# Tuning a minibinder against a Nudix hydrolase domain

Our target was a Nudix hydrolase domain-containing protein, possibly just one domain of it. The site centered on a helix bearing both hydrophobic and charged side chains, flanked by loops and strands.

Target sequence: MVKRFALGWVLSSVPQDDDPQAWIMVRNSQRGWELPGGWVEDGERPEEAALRELFEETGLLGRATHVHSDFFENGDLVRIVVGDEPSPIGWESSDHAIVEVGWCLEIPELQDWEESEIQRAIDHDWSVSEPLSSSS

The starting binder, 72 residues long: MMSAKEMIRKFYDYVKENADKGELQQNARALLRIIERSDEFTQEQKKKYFLVSMDEDMDKEKLLELMEEMLQ

Here is the predicted structure of the unmutated complex.
Amino acid sequence: MVKRFALGWVLSSVPQDDDPQAWIMVRNSQRGWELPGGWVEDGERPEEAALRELFEETGLLGRATHVHSDFFENGDLVRIVVGDEPSPIGWESSDHAIVEVGWCLEIPELQDWEESEIQRAIDHDWSVSEPLSSSS
Amino acid sequence: MMSAKEMIRKFYDYVKENADKGELQQNARALLRIIERSDEFTQEQKKKYFLVSMDEDMDKEKLLELMEEMLQ
Repeated sequence: MVKRFALGWVLSSVPQDDDPQAWIMVRNSQRGWELPGGWVEDGERPEEAALRELFEETGLLGRATHVHSDFFENGDLVRIVVGDEPSPIGWESSDHAIVEVGWCLEIPELQDWEESEIQRAIDHDWSVSEPLSSSS
Repeated sequence: MMSAKEMIRKFYDYVKENADKGELQQNARALLRIIERSDEFTQEQKKKYFLVSMDEDMDKEKLLELMEEMLQ
């Protein structure tokens, strides 16, 4: 079977008045800026993989709200909401493959990823994606 | 690089401040792979964590107690 990946579209629950909605990106030492995420392991759900990779790469924890299956070739996009407030100051990752973590208001200069791929995520209507509801 | 114990400590602190059952279950399951791959925990600790993380009726208090044991 071809390996599948899951990436996080990571947003803040903290209201941002007049600014565009910020999202998290990570700068991979080999591939440049990309969405946080990685390979989905055997027996793992895509939202679990995205949350795990987010934590490993950024130190952030949050709630996955939606999954859009096959958003990418061989990959899913997971909407994740964190309680952290967006800030223009980036930080270091404990993952040696990641050289910088930051909140973005605009698509940064990319290396391996195409701007259209990130723009598609920016423009995505999450109401058409599978919601992840929790039973109380 | 942050160790699995350091990740459990951060998750422990997060759980103490958050009460959403669905969020706890998602993150507990997300950390399962990190715990399973680590050599910092005994096989008994890994098995207990697996069972708690897969419990459909996630018990916050039981999760916290287990993580306290894992952190020594």

All structures and binding effects here came from computation, and none was tested by experiment.

The binder's first two helices lay across target L51, F55 and L61, with the charged E48, R52 and E56 alongside. Each design added mutations to the reference, the best binder so far, which was initially the starting sequence.

## Design 1: M7L and R33P

Binder M7 rested against target F55 and E56. Binder R33 touched target E41, E44 and R52 and hydrogen-bonded to the backbone of D42 and G43.

The pair was predicted to weaken binding and was dropped. Leucine kept only target F55, and proline only R52. Either loss could have mattered, as could the strain of a proline within a helix.

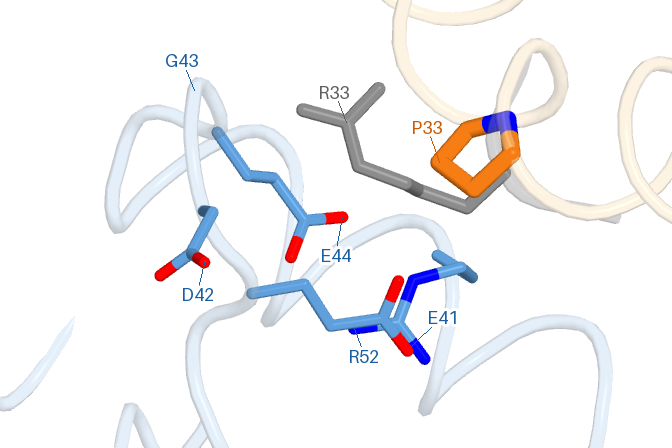
R33P near target E41, D42, G43, E44 and R52, with the old side chain gray, the new one orange and target residues blue. In every panel, a dashed line is a polar contact in that particular model; the text goes by what most predictions agree on, which may be fewer bonds.

## Design 2: K10R and R29E

Binder K10 leaned on target F55, while binder R29 touched target E48 and sat near the similarly charged R45.

This design was less likely to bind, by the model, so the reference stayed. Arginine retained the F55 contact. Glutamate formed a salt bridge with target R45 but lay close to E48, perhaps trading one repulsion for another.

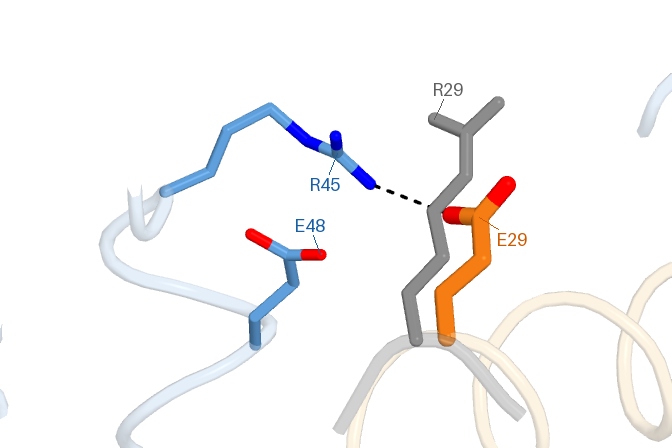
R29E beside target R45 and E48.

## Design 3: M1Q and E23N

Binder M1 lay against target H96, and binder E23 against target G62 and R63.

The mutations were predicted to be damaging, and neither was kept. Glutamine added a hydrogen bond to target H96, but asparagine lost G62. Removing a negative charge beside target R63 may have outweighed the new bond.

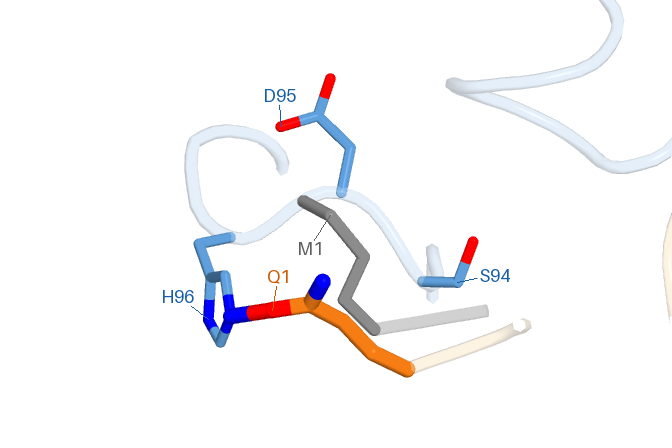
M1Q with target S94, D95 and H96.

## Design 4: M1N and R33P

Here we had binder M1 on target H96 again, and binder R33 with its contacts to target E41 through E44 and R52.

The combination was predicted to be advantageous and became the reference. Asparagine made a backbone-to-backbone hydrogen bond with target S94, while proline touched only R52. Since R33P also appeared in design 1, its partner mutation seemed to matter, but neither effect was isolated.

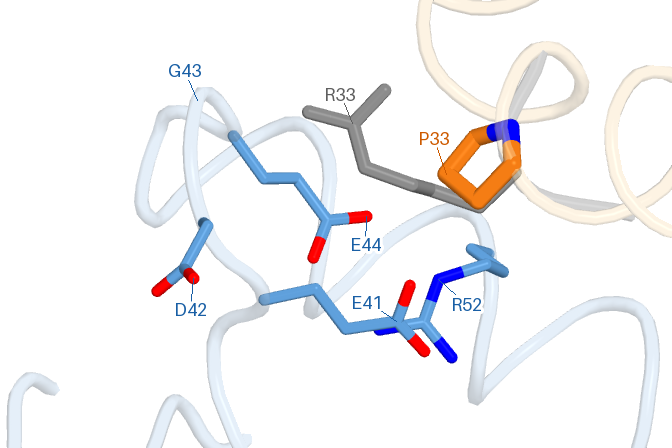
R33P among target E41, D42, G43, E44 and R52.

## Design 5: F11E and Y14A

In the new reference, binder F11 and Y14 both pressed against target L61.

Replacing them was predicted to be severely damaging, and we kept both rings. The model could not place this binder reliably. A charge and a methyl group were probably poor substitutes for aromatic cover over a leucine.

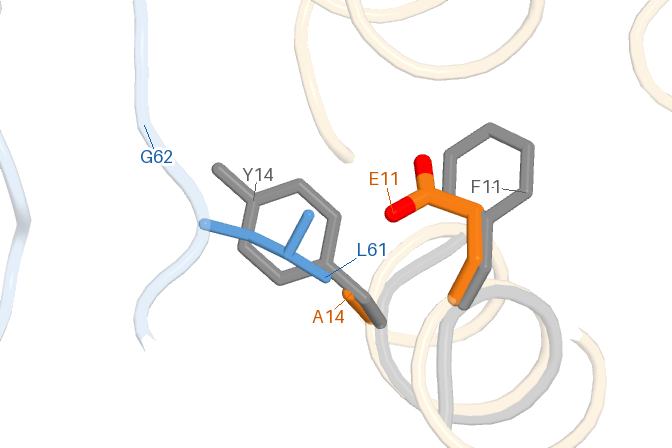
F11E and Y14A near target L61 and G62, with the variant overlaid on the earlier pose.

## Design 6: K10G and A30E

Binder K10 contacted target F55, and the small binder A30 nestled among target E48, L51 and R52.

By the model, this variant was far less likely to bind, and it was discarded. No dependable arrangement emerged. Glutamate may have crowded that space and repelled target E48, while glycine removed a side chain and may have loosened the first helix.

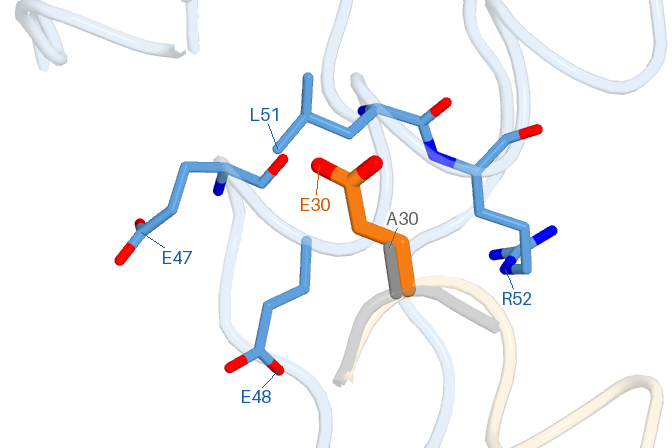
A30E superimposed on the earlier pose, near target E47, E48, L51 and R52.

## Design 7: N1Q and Q26N

Binder N1 shared a backbone hydrogen bond with target S94. Binder Q26 touched target L51 and A64 and hydrogen-bonded to the A64 backbone.

Predicted binding weakened sharply, leaving the reference in place. Q1 touched and hydrogen-bonded to target H96 instead, while N26 merely grazed target E48 and L51. One carbon shorter than glutamine, asparagine apparently could not reach A64, a plausible cause of the decline.

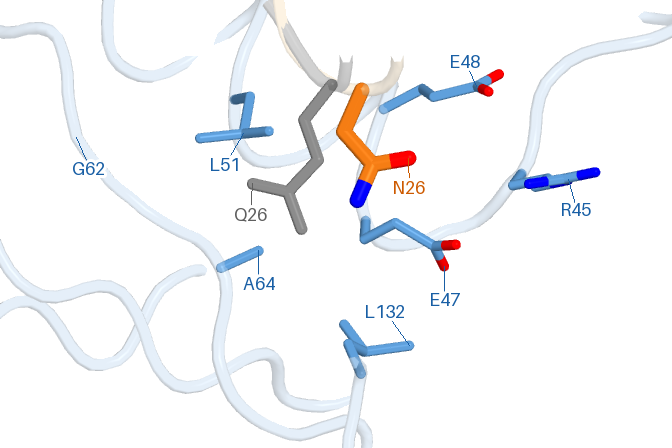
Q26N with target R45, E47, E48, L51, G62, A64 and L132.

## Design 8: M2L and M7K

Binder M2 only brushed target F55 and S94, whereas binder M7 sat against target F55 and E56.

Together these were predicted to weaken binding and were set aside. Leucine kept just a faint contact with target S94. Lysine held F55 and gained a salt bridge to E56, so the contacts offered no clear explanation.

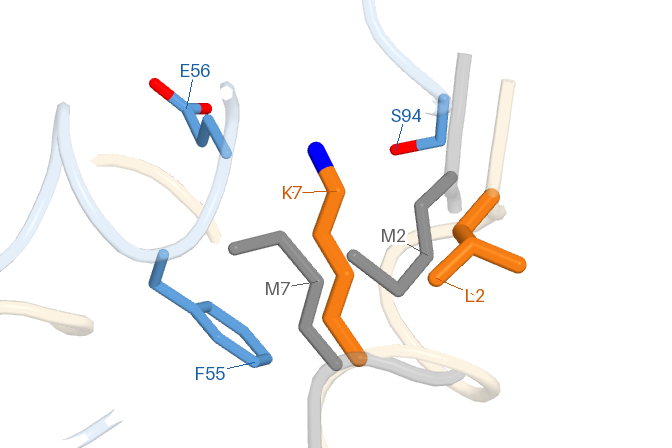
M2L and M7K near target F55, E56 and S94.

## Design 9: K10R and Y14G

Binder K10 lay on target F55, and binder Y14 covered target L61.

The result was predicted to be highly damaging and was not retained. Arginine still reached F55, but glycine scarcely met L61, although binder N27 now touched it. As in design 5, losing the tyrosine ring was a likely contributor.

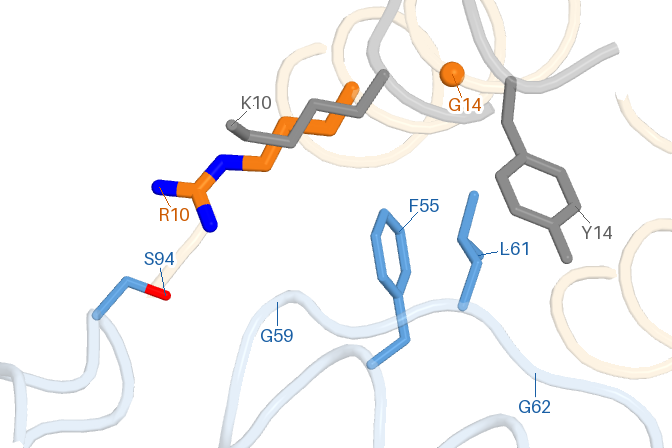
K10R and Y14G with target F55, G59, L61, G62 and S94.

## Design 10: G22E and N27L

Binder G22 had no consistent contact, and binder N27 hydrogen-bonded to the backbone of target G62.

These mutations were predicted to strengthen binding, and both joined N1 and P33 in the reference. Glutamate touched target R63 and S133, forming a salt bridge with R63. Leucine exchanged the hydrogen bond for contacts with target L51 and L61. Charge pairing, added hydrophobic burial or both could have supplied the gain.

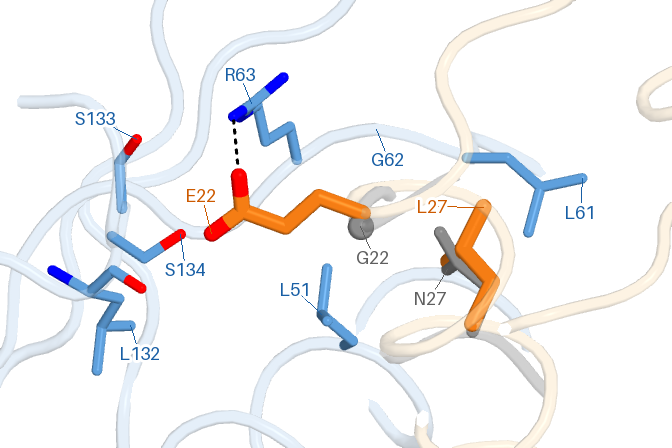
G22E and N27L with target L51, L61, G62, R63, L132, S133 and S134.

## Design 11: L31F and R37K

Binder L31 touched target F55, and binder R37 formed a salt bridge with target E41.

The pair was predicted to be tolerated, with no real gain, so the reference stood. Lysine preserved the bridge, and phenylalanine reached both target F55 and L61. Binder M2 gained F55 while binder M7 lost target E56, so the shifts may have balanced.

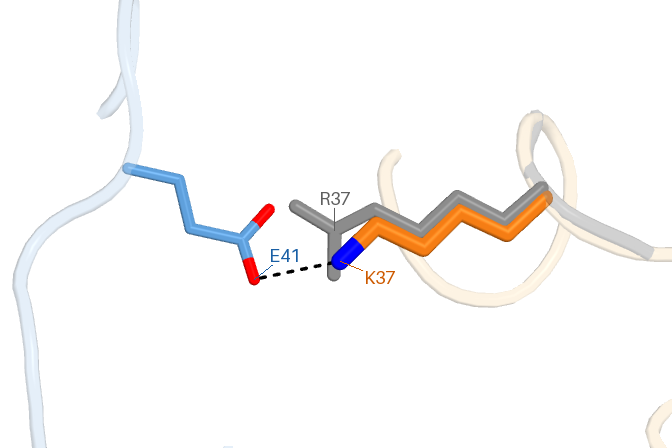
R37K beside target E41.

## Design 12: M7K and E17A

Binder M7 contacted target F55 and E56, while binder E17 had no regular partner on the target.

Predicted binding was essentially unchanged, and neither mutation was adopted. Alanine stayed clear of the target. Lysine kept F55 and bridged to E56, perhaps with too much water around the charges to gain much.

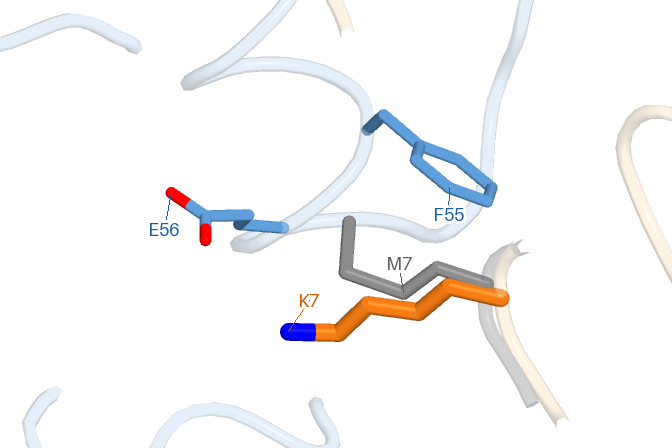
M7K next to target F55 and E56.

## Design 13: A4G and M7K

Binder A4 made no lasting target contact, and binder M7 again started on target F55 and E56.

By the model, this design was about as likely to bind as the reference, which remained. Glycine made no steady contact either, and lysine touched F55 without the salt bridge. That bridge therefore seemed dispensable.

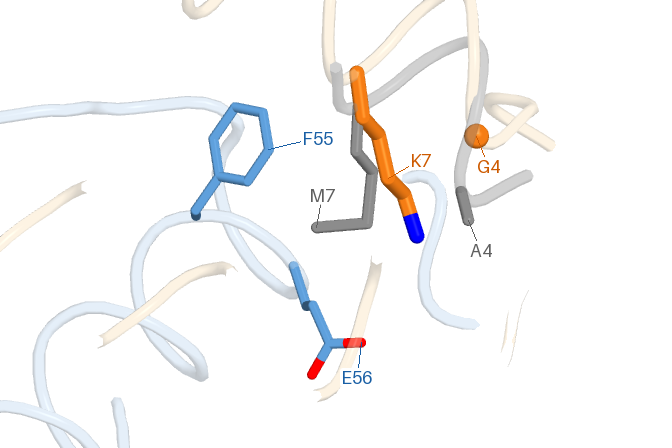
A4G and M7K, shown with target F55 and E56.

## Design 14: L27M and L31F

Binder L27 sat against target L51 and L61, and binder L31 against target F55.

The model made this variant less likely to bind, so both leucines stayed. Methionine kept the same partners and phenylalanine added target L61, but binder M7 lost target E56 and binder E22 lost target S133. L31F had been tolerated in design 11, so suspicion fell on the more flexible methionine, or on crowding between the two.

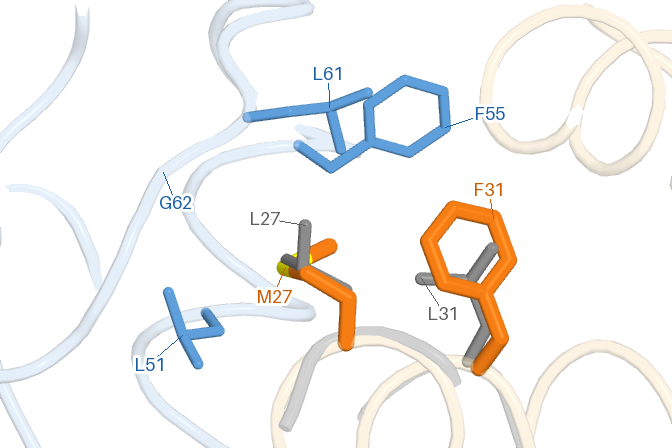
L27M and L31F against target L51, F55, L61 and G62.

## Design 15: M7K and L51D

Binder M7 touched target F55 and E56. The binder's own L51, in its third helix, had no persistent target contact.

Both mutations together were predicted to be tolerated but were not carried forward. Aspartate stayed off the interface, and lysine again touched F55 and paired with E56. Its hydrocarbon stem probably stood in for methionine.

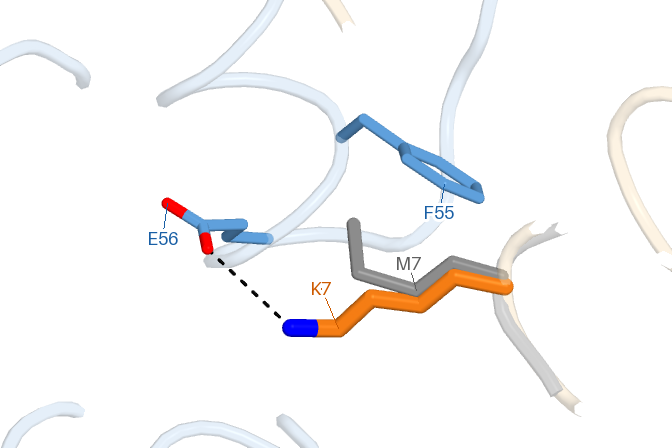
M7K alongside target F55 and E56.

## Design 16: M2F and L31M

Binder M2 skimmed target F55 and S94, and binder L31 rested on target F55.

The predicted effect was neutral, and the reference held. Phenylalanine settled against target S94, while methionine maintained the F55 contact, suggesting room for different hydrophobic shapes at binder position 31.

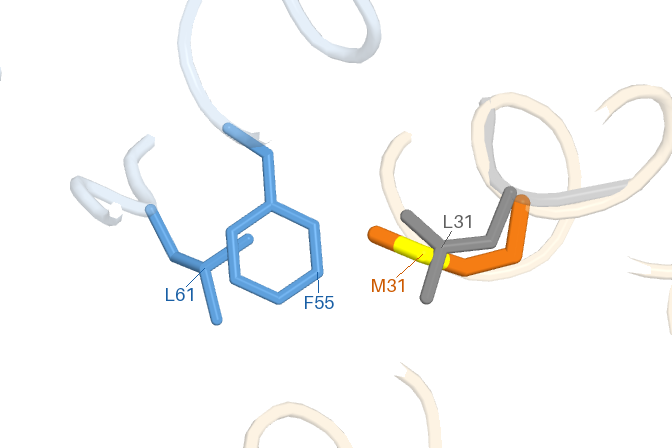
L31M near target F55 and L61.

## Design 17: Q26I and A30K

Binder Q26 touched target L51 and A64 and bonded to the A64 backbone. Binder A30 fitted among target E48, L51 and R52.

The pair was predicted to weaken binding greatly and was rejected. The model found no trustworthy placement. Isoleucine could not supply glutamine's side-chain hydrogen bond, and lysine was probably too large. With both charges faring badly at binder position 30, size was a likelier problem than sign, though neither was tried alone.

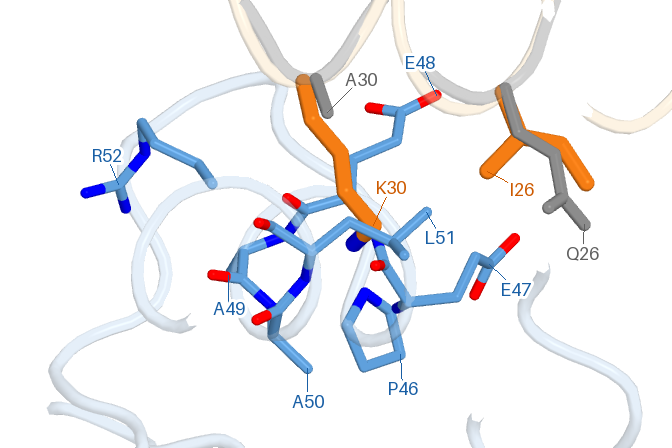
Q26I and A30K laid onto the earlier pose, with target P46, E47, E48, A49, A50, L51 and R52.

## What the target asked of a binder

The best overall was design 10, carrying M1N, G22E, N27L and R33P. It was predicted to bind more strongly than the start, with a confidently modeled interface.

Final sequence: NMSAKEMIRKFYDYVKENADKEELQQLARALLPIIERSDEFTQEQKKKYFLVSMDEDMDKEKLLELMEEMLQ

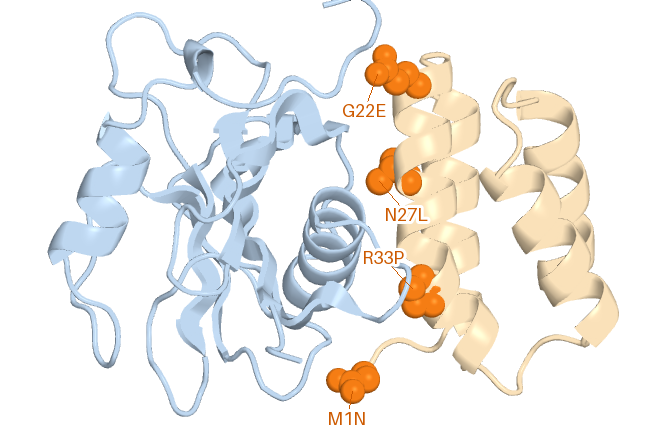
The final complex, with the target pale blue, the binder pale orange and side chains differing from the start as orange spheres.

Although mutations always came in pairs, the predictions favored hydrophobic cover over target L51, F55 and L61: an aromatic at binder position 14, leucine at 27 and a nonpolar side chain at 31. Methionine or lysine could serve at 7. They also favored a small residue at binder position 30 and a glutamine at 26, long enough to reach the target A64 backbone.

Around that core, the preferred model set binder D20, E22 and E23 near target R63, paired binder R37 with target E41, and placed binder N1 against target H96. The predictions argued most strongly against stripping the rings from binder positions 11 and 14, replacing the glutamine at 26, or putting a large charged side chain at 30. An extra salt bridge was no guarantee of better predicted binding.